# Mutating a nanobody against a phage gp6-like head-tail connector protein

The starting design is a 123-residue nanobody, modeled against a phage gp6-like head-tail connector protein from Ligilactobacillus agilis. Its framework, CDR1 and CDR2 rest on a target helix, while CDR3 reaches a second helix and the loop beyond it. All structures and effects on binding described here are computed, and none has been tested by experiment.

Target sequence: MVTVEDLKNSLRIDNVEDDKLIQTFINSAESYIKSAVGKQADSLENDDRYKVAVIFLAGMYYQKRAETEVKIPYQIRSIIGQLQAEYQ

Starting nanobody: QVQLQESGGGLVQAGDSLRLSCAASGRTSNILFMGWFRQAPGKEREFVAASAPVAEYADSVKGRFTISRNNAKNTVYLQMNSLKPEDTAVYYCVALVAIIDDDDGDEYVTFYWGQGTQVTVSS

The predicted pose of the binder on its target:
């Protein structure tokens, strides 16, 4: 399970002002990956690849929220593809 | 290539309710979240609520505001109850959208913002 504190530690955020926004981005990243994977999403919560992808995406949403367009890296798409194949 | 249209703002008295709406149109096939920020005069824009699809609320509005989303209409609503003068602000709809670029096949995420709707709460 990825927490607000996990993301804040990854991004070196040391205040609480954005905690609810950060939780929103974590929720968005989780929903995005779980939708791509399908009905076995409950078992994803313990997969380290899933956790890495959630932290990266949520961090990207947070850090890049003022930018026009932000590309999802192929490395993240590759992780999602592996999870899709494994957890169908 | 996403447009957000807000409605429902206005002038009310403390204790009243308002319901804001925001409809997304355009390339809306993959909206990751929709939500609301607000900005009071002389203050920074602040988070109010979002649906992703789990709802999150700023502490200052929790218990008084309810966010809901109609995915078929790509529309988000903010029911604002027990309004207080400190809720006075311009309320902005926001959406995070993932779009595949037809030219290069890559997937991009972009924040889209509405024009804002004024909510004024008098005492």
């Amino acid at each position: 399970m990825v927490t607000v504190e996990d993301l804040k530690n990854s991004l070196r955020i040391d205040n609480v002002e954005d905690d609810k926004l950060i939780q929103t981005f974590i929720n968005s990243a989780e929903s995005y990956i779980k939708s791509a994977v399908g009905k076995q999403a409950d078992s994803l919560e313990n997969d380290d690849r899933y956790k890495v992808a959630v932290i990266f995406l949520a961090g990207m949403y947070y850090q890049k929220r003022a930018e026009t367009e932000v590309k999802i890296p192929y490395q993240i798409r590759s992780i999602i593809g592996q999870l899709q194949a494994e957890y169908q | 290539q996403v447009q957000l249209q807000e409605s429902g703002g206005g002038l009310v008295q403390a204790g009243d309710s308002l319901r804001l709406s925001c409809a997304a149109s355009g390339r809306t096939s993959n909206i990751l979240f929709m939500g609301w920020f607000r900005q009071a005069p002389g203050k920074e824009r602040e988070f109010v609520a979002a649906s992703a699809p789990v709802a999150e609320y700023a502490d200052s509005v929790k218990g008084r505001f309810t966010i809901s989303r109609n995915n078929a209409k790509n529309t988000v609503y903010l029911q604002m109850n027990s309004l207080k003068p400190e809720d006075t602000a311009v309320y902005y709809c926001v959406a995070l959208v993932a779009i595949i670029d037809d030219d290069d096949g890559d997937e991009y995420v972009t924040f889209y913002w509405g024009q804002g709707t004024q909510v004024t709460v008098s005492s």

Residues are numbered sequentially along each chain, without an antibody numbering scheme. On the first helix, the nanobody's Phe37 and Phe47 cover target Leu21, and its Phe33 lies on target Thr24 and Phe25. In CDR3, Glu107 and Val109 form backbone hydrogen bonds with target Ile72 and Val70, and Phe111 sits against target Phe25, Tyr61 and Arg65.

Each step mutates the template, meaning the best design so far, and is judged against it.

## Step 1: D104S

Asp104, in the nanobody's CDR3, has no stable contact with the target. Replacing it with serine is predicted to be neutral. Ser104 makes no lasting contact either, so the lost charge probably matters little to the interface. The starting design remains the template.

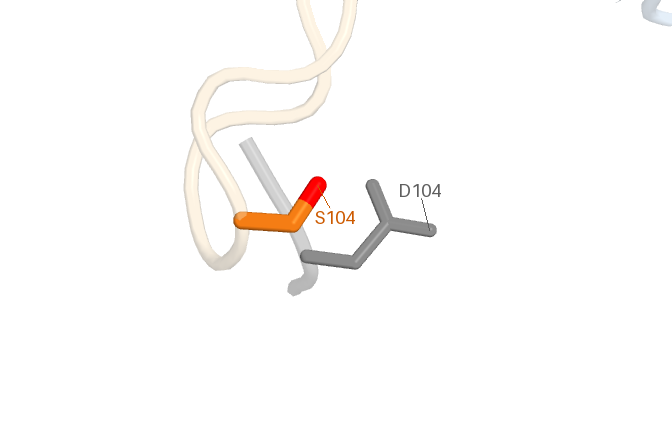
D104S, with no target residue near enough to draw; close-ups show the old side chain in gray, the new in orange and target residues in blue. Only one of the repeated predictions is pictured each time, with dashes for its possible hydrogen bonds; some don't hold up in repeat predictions, and the text doesn't count them.

## Step 2: P53D

Pro53 in CDR2 only grazes target Ser31. With aspartate here, predicted affinity is lower, and the mutation is dropped. Asp53 does form a hydrogen bond to Ser31, but that may not repay the loss of proline's rigidity or the cost of drawing a charge out of water.

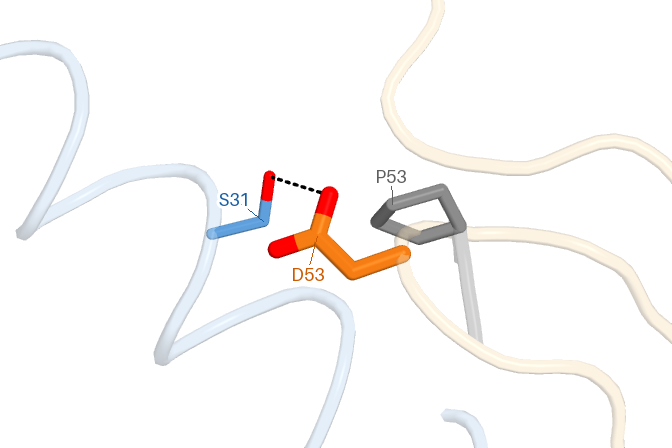
P53D beside target Ser31.

## Step 3: F33Y and F111Y

Two nanobody phenylalanines each gain a hydroxyl: Phe33 in CDR1, which rests on target Thr24 and Phe25, and Phe111 in CDR3, which meets target Phe25, Tyr61 and Arg65. The result is a large predicted loss, so neither is kept. The variant has no reliable binding pose. A hydroxyl may be hard to fit into this greasy patch, but either mutation could be responsible.

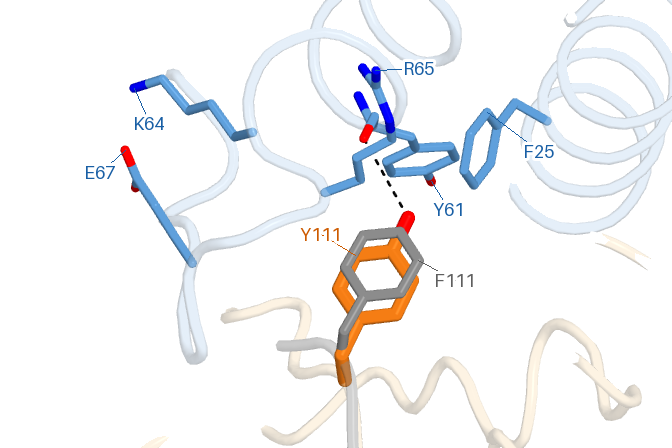
F111Y with target Phe25, Tyr61, Lys64, Arg65 and Glu67.

## Step 4: A50Q and F111Q

Glutamine replaces both Ala50 in CDR2, which lies against target Thr24, and Phe111, the ring beside target Phe25, Tyr61 and Arg65. The calculation strongly disfavors the pair, and the template stands. No dependable complex emerges. Crowding at position 50 and lost aromatic packing at 111 are both plausible causes.

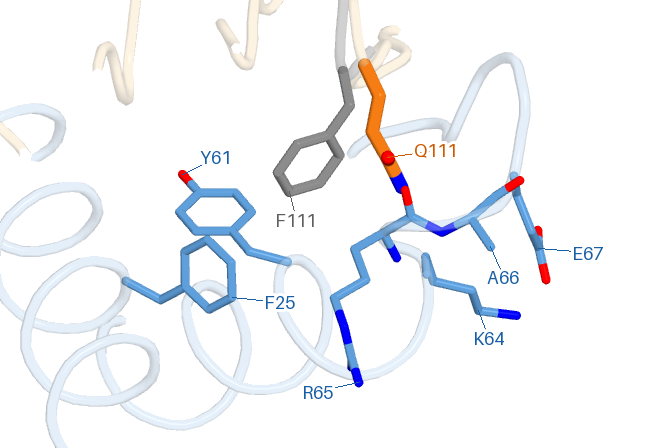
F111Q with target Phe25, Tyr61, Lys64, Arg65, Ala66 and Glu67.

## Step 5: F33A and A52V

This step removes the Phe33 ring from target Thr24 and Phe25, and enlarges CDR2's Ala52, which brushes target Thr24, Asn27 and Ser28. Together the mutations are expected to hurt badly, and they are discarded. The nanobody cannot be placed with confidence. Alanine might leave a cavity, or valine might push against the helix; the pair cannot distinguish these.

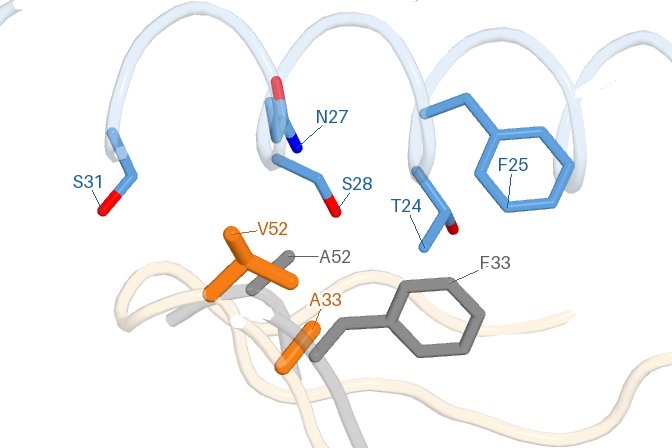
F33A and A52V with target Thr24, Phe25, Asn27, Ser28 and Ser31.

## Step 6: I99R

Ile99 in CDR3, which has no consistent partner on the target, becomes arginine. Predicted affinity is essentially unchanged, so the template keeps isoleucine. Arg99 forms a salt bridge with target Glu69, but charge pairs exposed to water often contribute little, which may be the case here.

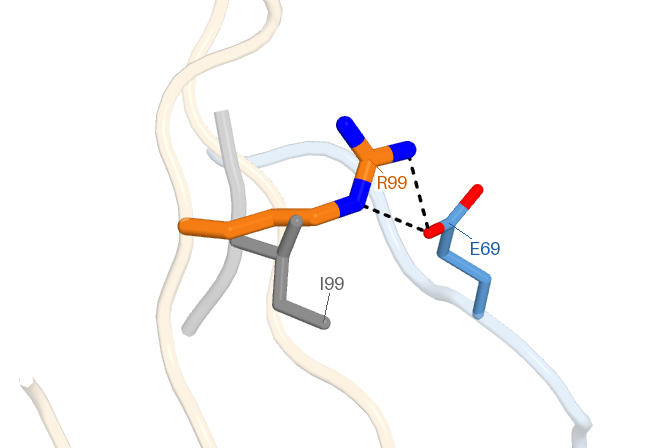
I99R with target Glu69.

## Step 7: L32F

Leu32 in CDR1 leans on the target's Tyr32. Swapping it for phenylalanine is predicted to be deleterious, and leucine stays.

The new ring reaches target Ser28 and Tyr61 as well as Tyr32, and some contacts appear elsewhere. However, nanobody Glu107 stops packing against target Tyr32, and Val109 against target Val70. The extra bulk may unsettle CDR3 enough to outweigh the additions.

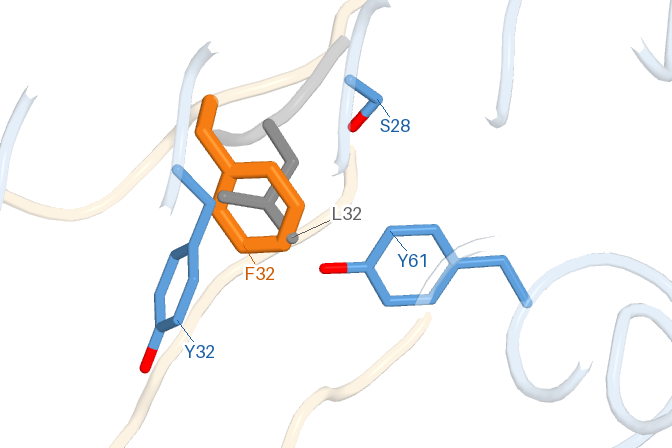
L32F among target Ser28, Tyr32 and Tyr61.

## Step 8: N30D

Asn30 in CDR1 makes glancing contact with target Tyr32. The change to aspartate gives a predicted loss and is set aside. Asp30 has no regular target contact. CDR3 gains contacts with target Thr68 and Glu69, while its Phe111 loses target Tyr61. That loss could matter, although the contacts do not show how the mutation causes it.

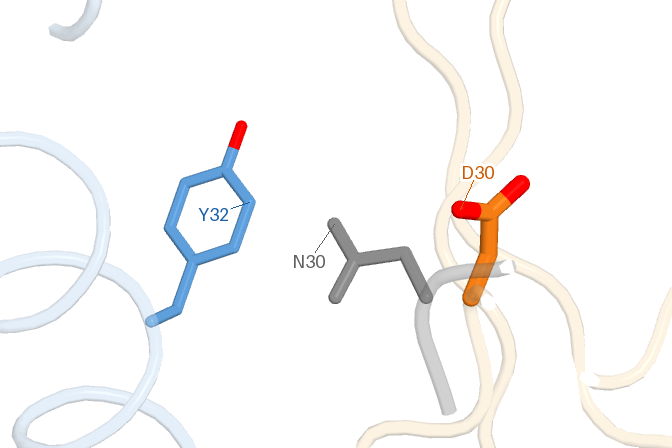
N30D near target Tyr32.

## Step 9: L96I

Leu96 in CDR3 sits against target Tyr61. Its isomer isoleucine is disfavored by the calculation and is not retained. Ile96 contacts target Phe25 instead, and nanobody Val109 loses its packing with target Val70. Since size and hydrophobicity hardly change, the likely issue is shape: isoleucine branches closer to the backbone.

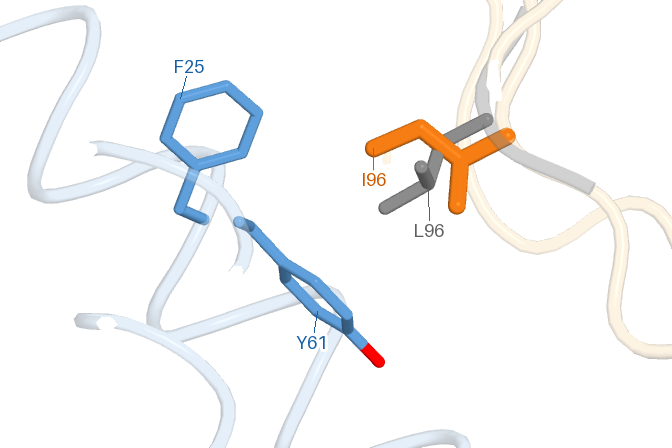
L96I with target Phe25 and Tyr61.

## Step 10: A52D

Ala52, lightly touching target Thr24, Asn27 and Ser28, is changed to aspartate. This is expected to hurt, so alanine remains. Asp52 holds no stable target contact, though nearby Glu56 gains a hydrogen bond to target Asn27. As with valine in step 5, a larger side chain may be awkward so close to the helix.

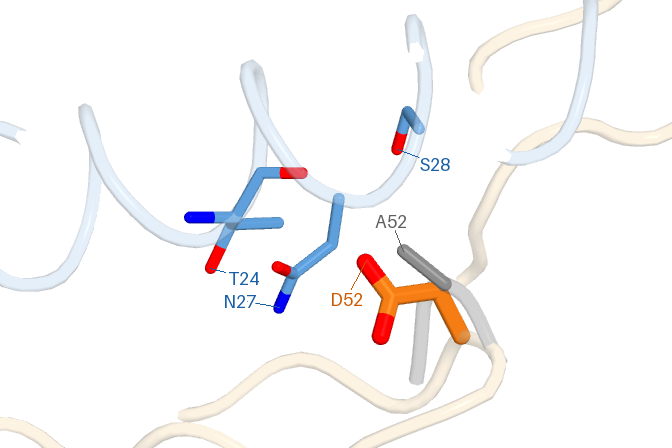
A52D with target Thr24, Asn27 and Ser28.

## Step 11: F33P

Proline replaces nanobody Phe33, the ring over target Thr24 and Phe25. Predicted affinity is far lower, and the template is unchanged. No trustworthy pose is found, and this time position 33 alone is responsible. Proline shortens the side chain, restricts the backbone and removes a backbone hydrogen-bond donor, any of which could contribute.

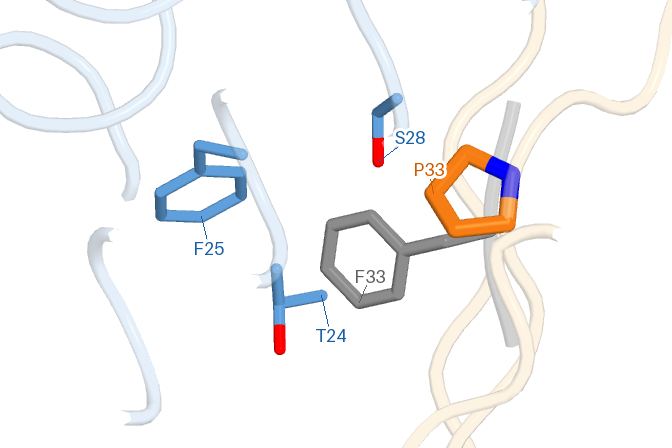
F33P with target Thr24, Phe25 and Ser28.

## Step 12: Y57R

Tyr57 in CDR2 just reaches target Lys20. Arginine in its place is predicted to make no real difference and is not adopted. Arg57 is equally marginal to Lys20, which suggests that the two positive charges avoid close contact.

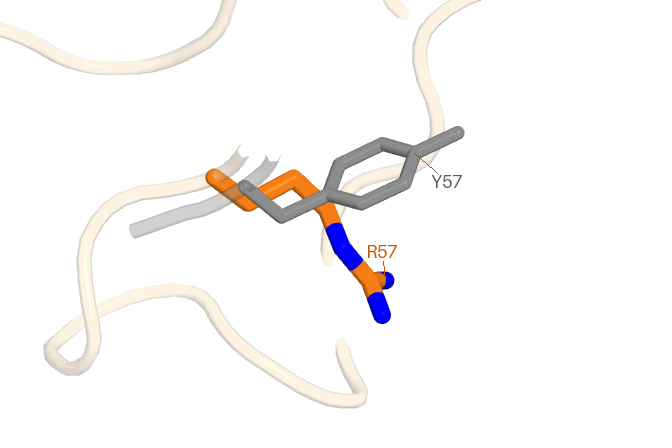
Y57R, with no target residue close enough to be shown.

## Step 13: F33M and V54Q

Methionine replaces Phe33 over target Thr24 and Phe25, while glutamine replaces CDR2's Val54, which skims target Asn27. The pair is predicted to be beneficial and becomes the new template.

Met33 touches target Thr24, Phe25 and Ser28 only lightly, whereas Gln54 packs against Asn27. Glutamine's length and polar tip plausibly suit that neighbor. Methionine may retain hydrophobic filling that alanine and proline lack, without tyrosine's hydroxyl. Neither mutation is tested alone, so the credit cannot be divided.

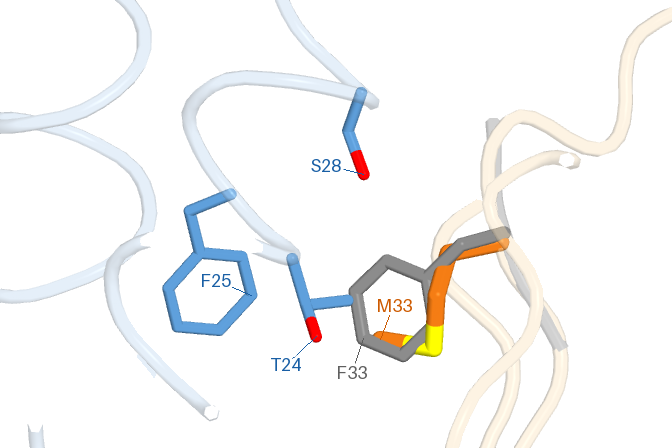
F33M with target Thr24, Phe25 and Ser28.

## Step 14: A98V

Ala98 in CDR3, in faint contact with target Tyr32, becomes valine. Predicted affinity is higher, and the mutation joins the template.

Val98 packs against Tyr32, suggesting that its two extra methyl groups fill spare room beside the ring. Other nanobody residues also gain packing: Leu32 with target Tyr61, Met33 with Thr24, and Leu96 with Phe25.

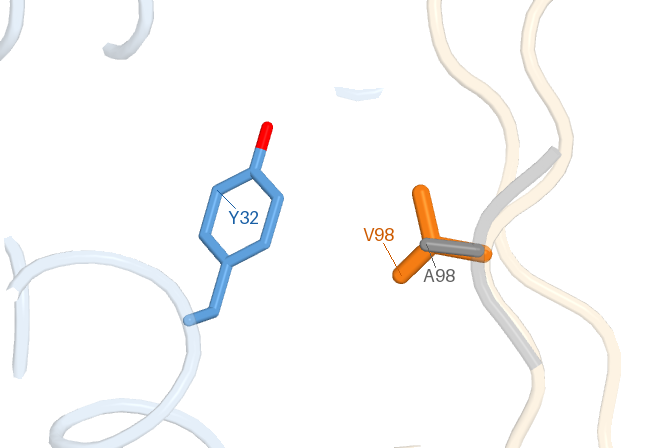
A98V beside target Tyr32.

## Step 15: V109F

In the current template, CDR3's Val109 contacts target Tyr61 and Val70 and makes a backbone hydrogen bond with Val70. Phenylalanine here brings a predicted gain and is carried forward.

Phe109 preserves those interactions and also reaches target Met60, probably filling a hydrophobic space that valine leaves partly empty. Nanobody Val98 now packs against target Ile72 and Phe111 against Tyr61, while the Tyr57 backbone hydrogen-bonds to target Lys20. The contacts that Leu32 and Leu96 gained in step 14 are lost.

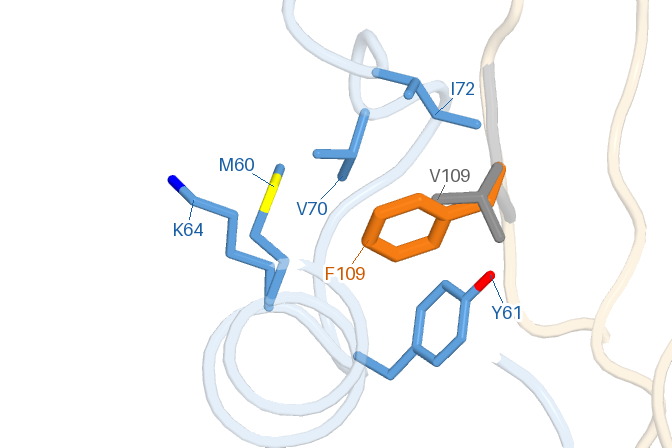
V109F among target Met60, Tyr61, Lys64, Val70 and Ile72.

## Step 16: D106W and F109L

In CDR3, tryptophan replaces Asp106, which packs against target Lys71 and forms a salt bridge with it. Leucine replaces Phe109, the ring against target Met60, Tyr61 and Val70. The combination is predicted to be strongly deleterious and is rejected.

Trp106 spreads over target Lys71, Tyr74 and Arg77 but cannot make the salt bridge. Leu109 keeps the backbone bond to Val70 yet packs only against Tyr61. Nanobody Val98 also loses target Ile72, and hydrogen bonds from Tyr57 and Thr110 disappear. Lost charge pairing and poorer hydrophobic filling may both contribute.

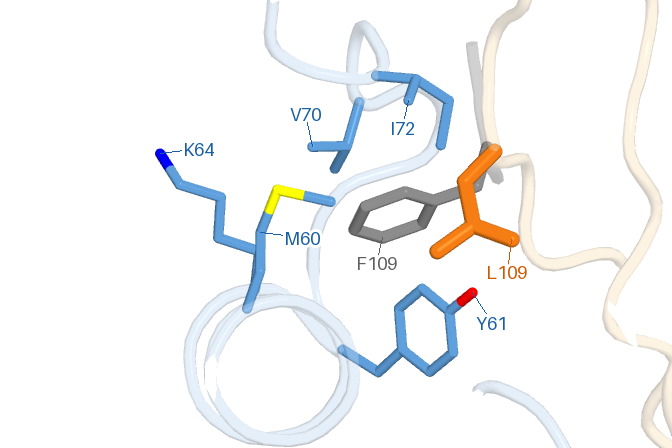
F109L among target Met60, Tyr61, Lys64, Val70 and Ile72.

## The resulting design

The best design is the template from step 15, carrying F33M, V54Q, A98V and V109F. Its predicted affinity is far higher than the starting design's, and its interface is modeled with confidence.

Final nanobody: QVQLQESGGGLVQAGDSLRLSCAASGRTSNILMMGWFRQAPGKEREFVAASAPQAEYADSVKGRFTISRNNAKNTVYLQMNSLKPEDTAVYYCVALVVIIDDDDGDEYFTFYWGQGTQVTVSS

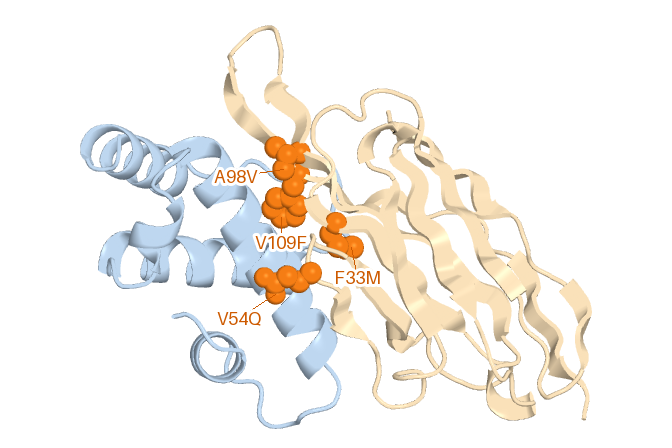
The whole final complex, with the target in pale blue, the nanobody in pale orange and the mutated side chains as orange spheres.

## What this target wants from a binder

The predictions favor well-fitted hydrophobic side chains over target Phe25, Tyr32, Met60, Tyr61, Val70 and Ile72. On the nanobody, that means phenylalanine at 109, valine at 98, and leucine at 32 and 96. Phe111 is best retained, although its replacements were tested only in pairs. CDR3 also holds the target through backbone hydrogen bonds at 107 and 109, and through salt bridges from Asp106 to target Lys71 and Glu107 to target Arg77.

Along the first helix, the modeled interface uses nanobody Phe37 and Phe47 over target Leu21, small alanines at 50 and 52, and a sizable nonpolar residue at 33. Methionine there is favored together with Gln54, which meets target Asn27.

The calculations argue against proline at 33, aspartate at 30, 52 or 53, phenylalanine at 32 and isoleucine at 96. The charge changes tried at 57, 99 and 104 offer no predicted benefit. An added hydrogen bond or salt bridge is not enough in itself: the clearest single-mutation gains are predicted where a larger nonpolar side chain extends the packing of CDR3.